# A nanobody at a strand edge of ribosomal protein uS3

A lysine stands out at this site, projecting from a helix beside an exposed β-strand, with hydrophobic side chains and a glutamate close by. It belongs to the target, small ribosomal subunit protein uS3 from a Candidatus Parcubacteria bacterium. All structures and outcomes here were computed, and none was tested by experiment.

Target sequence: MGQKVHPTAFRIGQTTNWISRWFTSRMYRKFLAQDVALRRFLAAKTDKAGIAKVEIERSGATTTVIISTSRPGVLVGRGGGGIEALKKDFVRLLGAQDREVRVEVREVRRPDSEAPLIAQLVAQELLKRLPFRRVMRQTITKVMQSRDVRGAKIMLSGRLGGSEMSRSEMLQQGQLPLQSLRANIDYAQKHTFTPYGVIGVKVWIYKGEVFDESAKLKGQSSP

Starting nanobody: QVQLVESGGGLVQAGGSLRLSCAASGSISSIDSEGWYRQAPGKERELVAAISSGGSINYADSVKGRFTISRDNAKNTVYLQMNSLKPEDTAVYYCNFNLFSRLPGRYIFDLYWGKGTPVTVSS

A model of the two together, with the target as the first chain:
């Protein structure tokens, strides 16, 4: 068993245990709690704003939140009213009274190739009581029409169509090389709560191989 | 980036006046709003006054009629004229600047805080 009593077992007999734990654990726990609170807050806006991704970065005294969304107007609001509430909530949730805060809202260029957005779409259509096989078929067709998509897979789990027994059904089109480390596969999972119980939605979208890393390295001085 | 420099705080007798100023320097492209907040010992930071880029002004109820926020857009400076000061106005006063940049496919919001200037109102 490689499992030790605590992560400082390597330092048995040393008095440095408190140094490692207080500094790392305390700061980590605080930042994690803030990140969880922020993500929960934004999750409440997912169905309205179409949030595909939330990235939180901390560097020095600055906290940066990057939100990728298909409907940035919902988050920002007309005349800035939505952004004022958002800024207040971010400062509160991040505990950022003495920190610089940067919030970037990015519009998603290709919503039909973003797995989180597709999972949200499927969940919404299942709540409208559309036939789940039709939802899967129409959705995967829509995803495959996007220029950057090489393959897609949709899996639904639960009491599909209100059946008595839970089951899983999947639909796949195109390529999905799950064993390739170079494959750019966008994955998302969403639960939807129907009168019959929870239906799990899983979406995989294959966007080709990751060689854009080379292009980024060639332009390394430009963000 | 953006640096905020506050001035004008200090000790003043009740009934007196102070004028706070906060100058922003650095890469200032688009200011969405400026504001003044204060924090008394043991209390949460609270809004005192805010002014939007469109000129809309919002005051806390506790300072209406006594405090006036204004700005100088040419100097990227926001002011707080504090008249008829009371001991309960004693706090550390912070300015903030909210920047907003609208780019193709991107919205960028930056929040900067000053380091604070203490104001003490003696009875």
């Amino acid at each position: 068993m490689g499992q030790k009593v605590h992560p400082t077992a390597f330092r048995i007999g040393q008095t440095t245990n408190w140094i490692s734990r207080w500094f790392t654990s305390r700061m980590y726990r605080k930042f994690l709690a803030q990140d969880v609170a922020l993500r929960r807050f934004l999750a409440a806006k997912t169905d309205k704003a179409g949030i595909a991704k939330v990235e939180i970065e901390r560097s020095g005294a600055t906290t940066t939140v990057i939100i990728s969304t298909s409907r940035p107007g919902v988050l920002v609001g007309r005349g800035g009213g939505g952004i004022e509430a958002l800024k207040k909530d971010f400062v509160r949730l991040l505990g950022a009274q003495d920190r610089e805060v940067r919030v970037e809202v990015r519009e998603v260029r290709r919503p039909d190739s973003e797995a989180p957005l597709i999972a949200q779409l499927v969940a919404q259509e299942l709540l409208k009581r559309l036939p789940f096989r039709r939802v899967m078929r129409q959705t995967i067709t829509k995803v495959m029409q996007s220029r950057d998509v090489r393959g897609a897979k949709i899996m639904l789990s639960g009491r599909l169509g209100g059946s008595e027994m839970s089951r899983s059904e999947m639909l796949q089109q195109g390529q999905l090389p799950l064993q390739s480390l170079r494959a750019n596969i966008d994955y998302a999972q969403k639960h939807t709560f129907t009168p019959y119980g929870v239906i799990g939605v899983k979406v995989w979208i294959y966007k080709g191989e990751v060689f854009d890393e080379s292009a980024k390295l060639k332009g390394q001085s430009s963000p | 980036q953006v640096q905020l420099v506050e001035s004008g705080g200090g000790l003043v007798q009740a009934g007196g006046s102070l004028r706070l100023s906060c100058a922003a320097s650095g890469s200032i492209s688009s200011i969405d709003s400026e504001g003044w907040y204060r924090q008394a010992p043991g209390k949460e930071r609270e809004l005192v006054a805010a002014i939007s880029s469109g000129g809309s002004i919002n005051y806390a109820d506790s300072v209406k009629g006594r405090f006036t926020i204004s700005r100088d857009n040419a100097k990227n400076t926001v002011y707080l004229q504090m008249n008829s000061l009371k001991p309960e106005d004693t706090a550390v006063y912070y300015c903030n600047f909210n920047l907003f940049s609208r780019l193709p496919g991107r919205y960028i919001f930056d929040l900067y805080w000053g380091k604070g200037t203490p104001v003490t109102v003696s009875s």

Numbering is sequential along each chain and follows no antibody scheme. In the starting model, the nanobody's CDR3 lay along the target strand from Glu100 to Glu107, paired with it through backbone hydrogen bonds. Its side chains also reached the helical residues Pro72, Val76, Ile83 and Lys87, while CDR1 approached the target's Glu84 and Lys87. Each mutant was made from the working design, the best at that point, and compared with it.

## 1. Y107K

Y107K, in CDR3, ranked far lower than the starting design. The binder's Tyr107 had rested on the target's Pro72, Val76 and Val105, with a backbone hydrogen bond to Val105. The lysine mutant could not be docked reliably, though a flexible, charged chain seemed a poor replacement for a ring on that nonpolar patch.

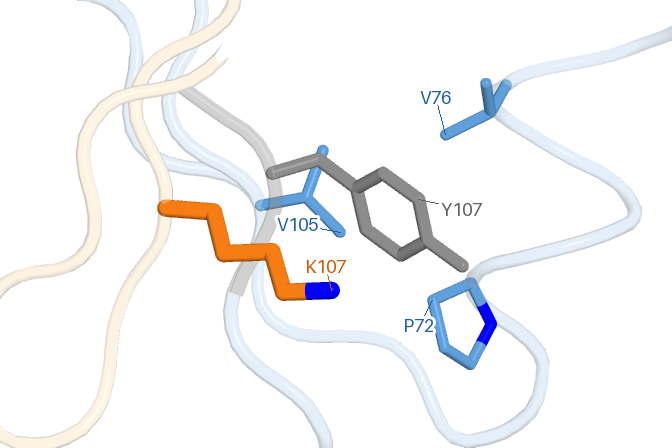
Y107K by the target's Pro72, Val76 and Val105, with the old side chain gray, the new one orange and target residues blue. These views use one predicted model apiece and draw its polar contacts as dashes; the text follows the consensus of the predictions, so the two can differ.

## 2. L111R

With L111R, further along CDR3, predicted affinity decreased sharply. Arginine kept the backbone hydrogen bond to the target's Val101 but gave up leucine's packing against it, lying instead along Lys87. The binder's Phe109 also lost its packing on Val103. Trading a hydrophobic contact for neighboring positive charges probably explained the drop.

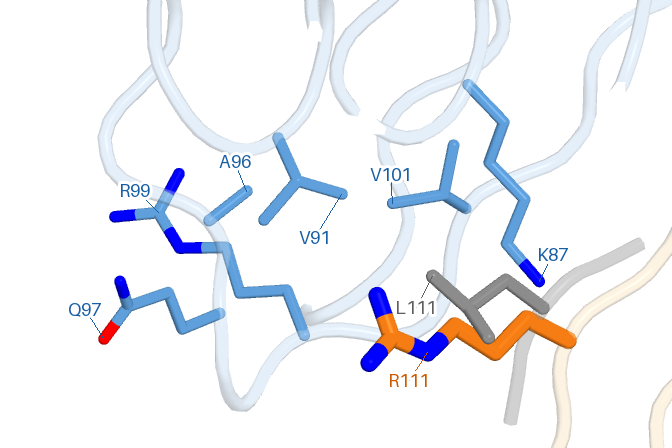
L111R near the target's Lys87, Val91 and Val101.

## 3. Y112F

Y112F was predicted to be helpful and gave the new working design. Both rings lay against the target's Glu100, and the binder's Lys115 gained contact with Arg99. The hydroxyl appeared dispensable, but these contacts did not show why removing it helped.

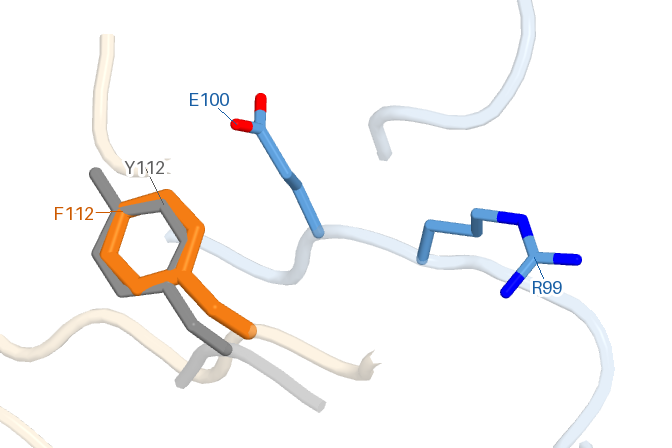
Y112F beside the target's Arg99 and Glu100.

## 4. D32L

Predicted affinity increased with D32L, in CDR1, and the substitution was kept. Aspartate had formed a salt bridge with the target's Lys87 while sitting close to the like charge of Glu84. Leucine simply packed against Glu84, so relief of repulsion and added nonpolar contact may have outweighed the lost bridge.

Elsewhere, the binder's Asn98 regained a hydrogen bond to Lys87 seen in the starting model, and framework Arg45 reached the target's Asp98. The binder's Phe109 and Lys115 lost contact with Lys87 and Arg99, respectively.

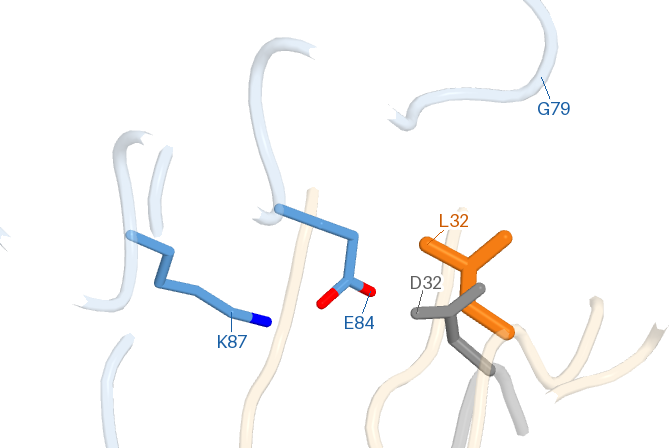
D32L near the target's Gly79, Glu84 and Lys87.

## 5. Y107P

Y107P was predicted to be very harmful, and no dependable model of the complex emerged. Proline removed the ring covering the target's Pro72 and Val76. It also lacks an amide hydrogen and restricts the backbone, which would be expected to disturb pairing with Val105.

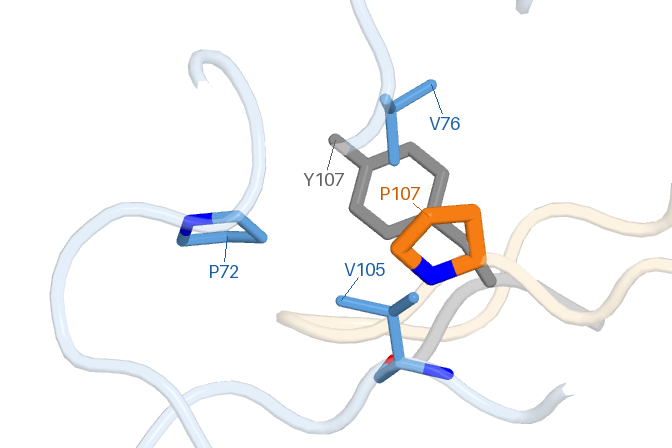
Y107P laid onto the earlier design's pose, by the target's Pro72, Val76 and Val105.

## 6. I57T and F109L

The mutant combining I57T and F109L ranked higher and became the working design. Position 57, in CDR2, made no consistent target contact with either side chain. In CDR3, Phe109 had lain on the target's Val76 and Ile83, whereas leucine met Ile83, Glu84 and Lys87 and kept the backbone bond to Val103.

The binder's Phe100 now reached Val76 and Gly80, and Leu32 also reached Gly80, although Arg106 and Asp110 lost some packing. The smaller leucine may have let its neighbors settle against the target, but neither substitution was tested alone.

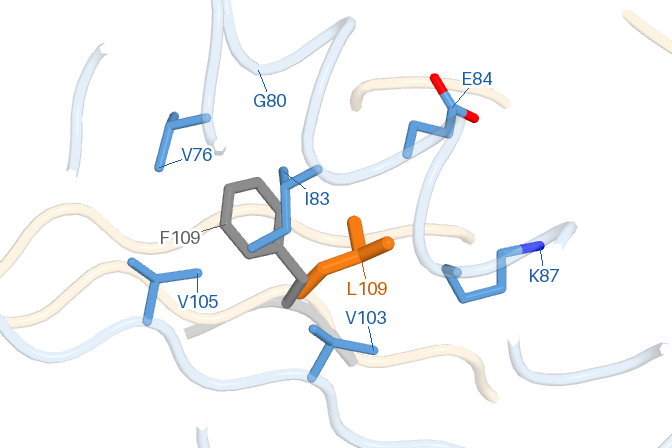
F109L among the target's Val76, Ile83, Glu84, Lys87 and Val103.

## 7. S33L

S33L, in CDR1, was expected to reduce affinity greatly. The binder's serine had hydrogen-bonded to the target's Glu84, which a leucine side chain cannot do. The added bulk may also have mattered, but the mutant's placement was too uncertain to tell.

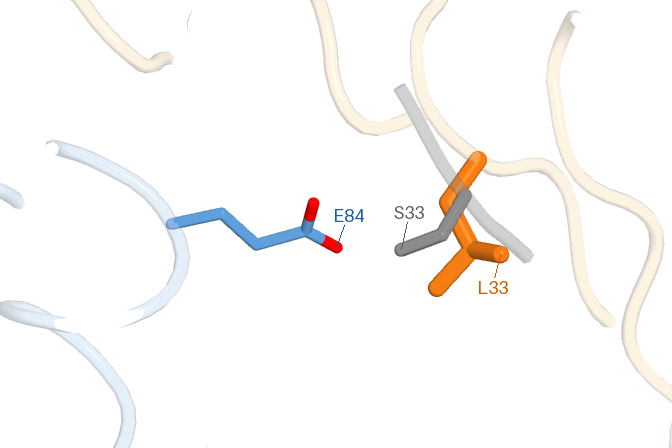
S33L beside the target's Glu84.

## 8. F100I

F100I ranked far below the working design. The binder's Phe100, in CDR3, had spanned the target's Val76, Gly80 and Ile83, and with isoleucine no binding mode was convincing. Glycine leaves room for a flat ring to approach the backbone, a fit that a shorter, branched side chain probably could not reproduce.

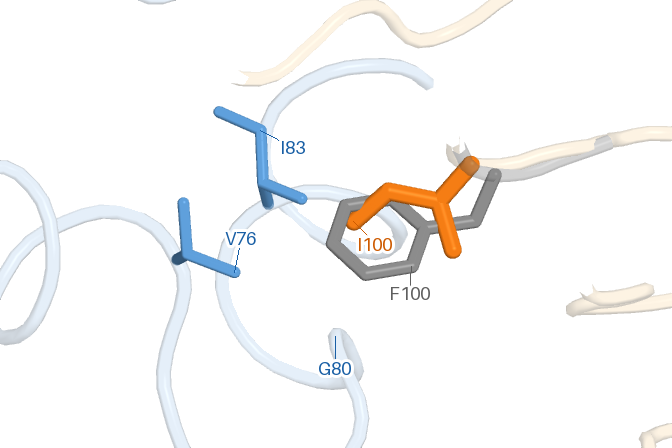
F100I near the target's Val76, Gly80 and Ile83.

## 9. Y107I

Y107I was expected to hurt. Isoleucine retained the contact with the target's Val76 and the backbone bond to Val105, but did not reach Pro72. The binder's Leu32 and Phe100 both left Gly80, and Phe100 also left Ile83, while Asp110 regained packing on Arg102. Hydrophobicity apparently replaced only part of what the broad ring supplied.

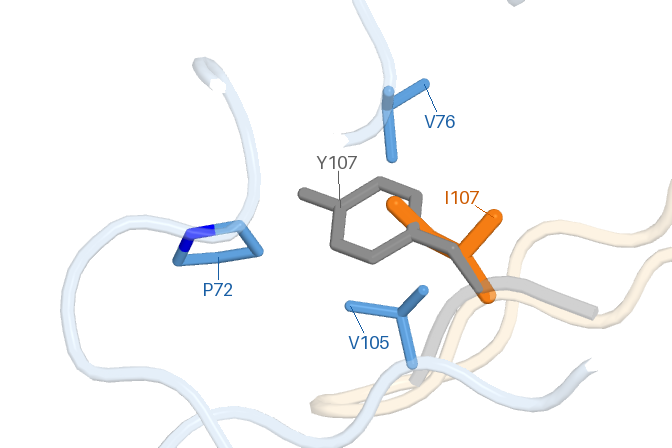
Y107I by the target's Pro72, Val76 and Val105.

## 10. L32T

L32T brought a large decrease in predicted affinity. Leucine had rested against the target's Gly80 and Glu84, whereas threonine only grazed Gly79 and Glu84. Despite new contacts for the binder's Phe100 and Tyr107, Ile108 left Arg102 and Leu111 lost both its packing and its backbone bond with Val101. Merely being uncharged was therefore not enough at position 32, where leucine's nonpolar bulk seemed to count.

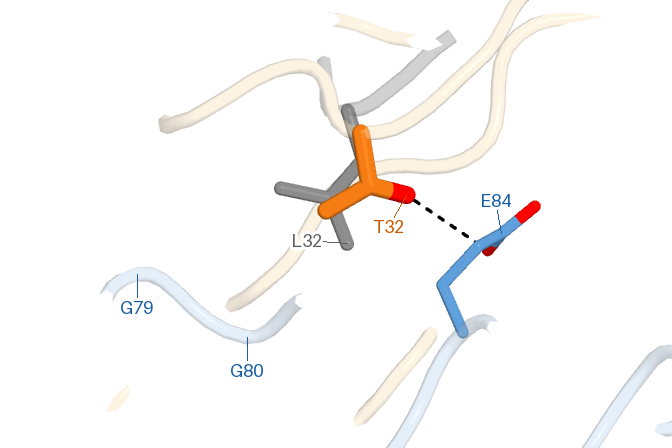
L32T near the target's Gly79, Gly80 and Glu84.

## 11. Y107E

Y107E was expected to hurt badly. Like isoleucine, glutamate kept the target's Val76 and the backbone bond to Val105 while missing Pro72. The binder's Phe100 came off Ile83, and the hydrogen bond to Lys87 passed from Asn98 to Asn96. Placing a carboxylate on a nonpolar surface probably added to the cost of losing the ring.

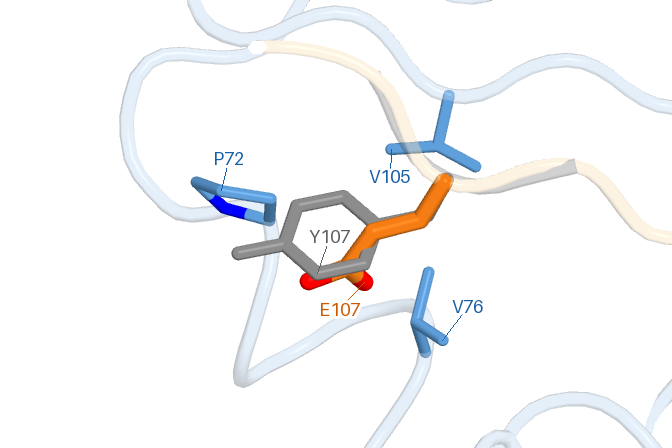
Y107E by the target's Pro72, Val76 and Val105.

## 12. I108L and L109G

Together, I108L and L109G ranked much lower. Leucine at 108 still touched the target's Glu104 but no longer Arg102. Glycine at 109 preserved the backbone bond to Val103 but had no side chain to meet Ile83, Glu84 and Lys87. The binder's Asp110 gained a backbone bond to Lys87, while Leu111 came away from Val101 and Trp113 lost its bond to Arg99. The emptied space at 109 was the likelier cause, though the substitutions were not separated.

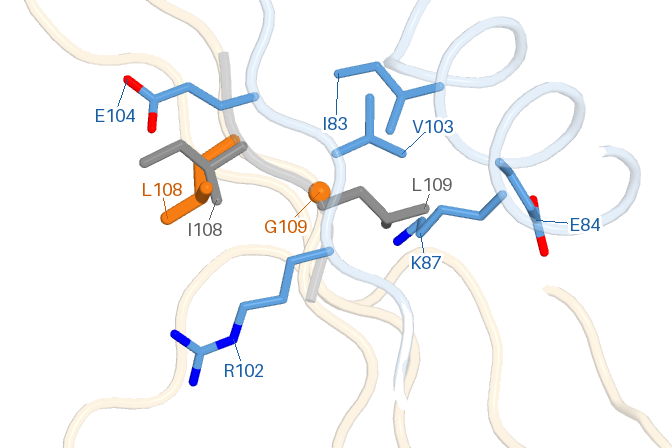
I108L and L109G near the target's Ile83, Glu84, Lys87 and Arg102 to Glu104.

## 13. L32N and F112Y

Pairing L32N with F112Y was predicted to be strongly harmful. Asparagine replaced leucine's packing with hydrogen bonds to the target's Glu84 and the backbone of Gly80. Phe112 had only brushed Glu100, the restored tyrosine made no lasting contact, and the binder's Trp113 shifted its packing from Glu100 to Arg99. Either substitution could have contributed, since one reversed an earlier gain and the other added bonds that may not have repaid the cost of shedding water.

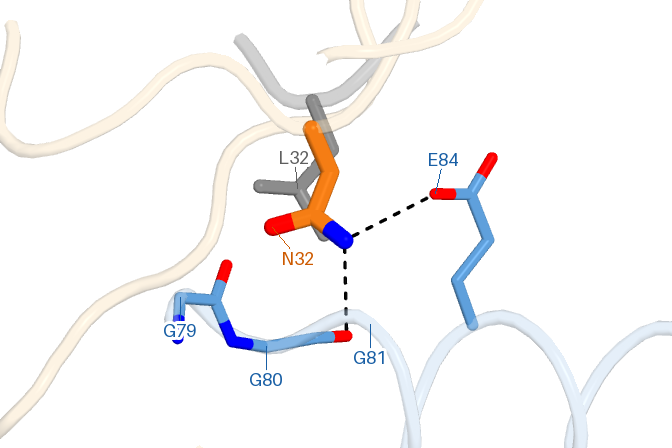
L32N near the target's Gly79, Gly80, Gly81 and Glu84.

## 14. Y107R

Predicted affinity decreased steeply with Y107R. The nanobody adopted a different pose, in which arginine formed a salt bridge and a backbone bond with the target's Glu107. Tyrosine's contacts with Pro72, Val76 and Val105 were gone, suggesting that the ring had helped hold CDR3 in register along the strand.

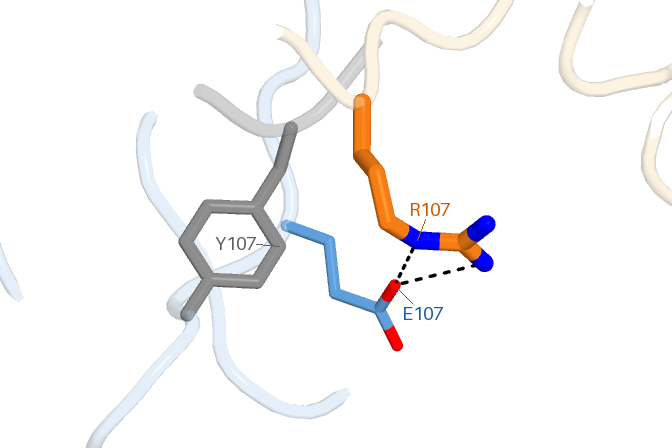
Y107R by the target's Glu107, with the old binder laid onto the new pose.

## 15. N98S and D110P

The double mutant N98S and D110P ranked far lower and could not be placed on the target with confidence. The binder's Asn98 had hydrogen-bonded to Lys87, and Asp110 had formed a salt bridge with Arg102. Serine may have been too short, while proline removed the charge and could have distorted the paired strand. Their separate effects remained unknown.

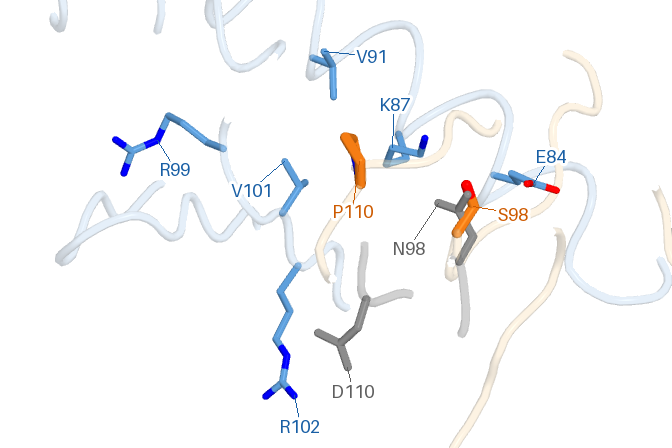
N98S and D110P laid onto the earlier design's pose, near the target's Lys87, Val101 and Arg102.

## 16. L111F

L111F was expected to reduce affinity substantially. Phenylalanine spread over the target's Thr62, Glu100, Val101 and Arg102, but lost leucine's contact with Lys87 and the backbone bond to Val101. The binder's Tyr107 and Asp110 gained packing, while Arg45 left Asp98 and Trp113 lost its bond to Arg99. The ring was probably too bulky to fit without loosening this end of the pairing.

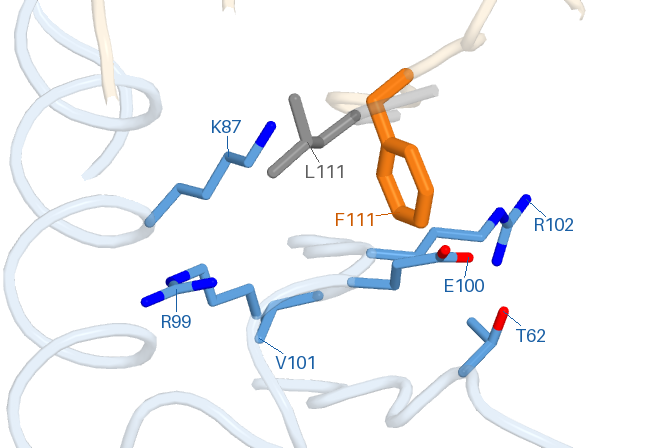
L111F among the target's Thr62, Lys87, Glu100, Val101 and Arg102.

## What the predictions favor

The best design came from mutant 6 and carried D32L, I57T, F109L and Y112F. It ranked far higher than the start, with a confidently modelled interface.

Final nanobody: QVQLVESGGGLVQAGGSLRLSCAASGSISSILSEGWYRQAPGKERELVAAISSGGSTNYADSVKGRFTISRDNAKNTVYLQMNSLKPEDTAVYYCNFNLFSRLPGRYILDLFWGKGTPVTVSS

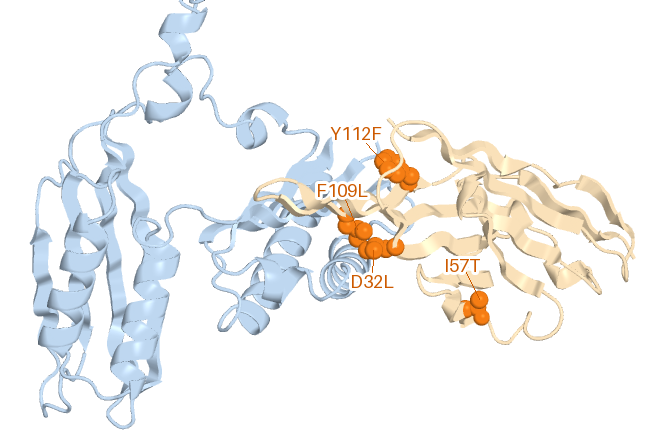
The final complex, with the target pale blue, the binder pale orange and side chains differing from the start as orange spheres.

The predictions favored a CDR3 paired with the target strand, with binder residues 105, 107, 109 and 111 bonding to the backbones of Glu107, Val105, Val103 and Val101. Aromatic rings suited the nonpolar patch, with Tyr107 over Pro72 and Val76, and Phe100 over Val76, Gly80 and Ile83. Leucine suited position 111 between Lys87 and Val101, position 32 against Gly80 and Glu84, and probably position 109 against Ile83. Phenylalanine was preferred to tyrosine at 112, for unclear reasons.

Around this core, the binder's Ser33 and Asn98 hydrogen-bonded to the target's Glu84 and Lys87, and its Arg106 and Asp110 formed salt bridges with Glu104 and Arg102. Of these, only Ser33 was probed alone. The models argued against charge at 107 or 111, proline in the paired strand, shorter or polar residues at 32, isoleucine in place of the rings at 100 and 107, and extra bulk at 33 or 111.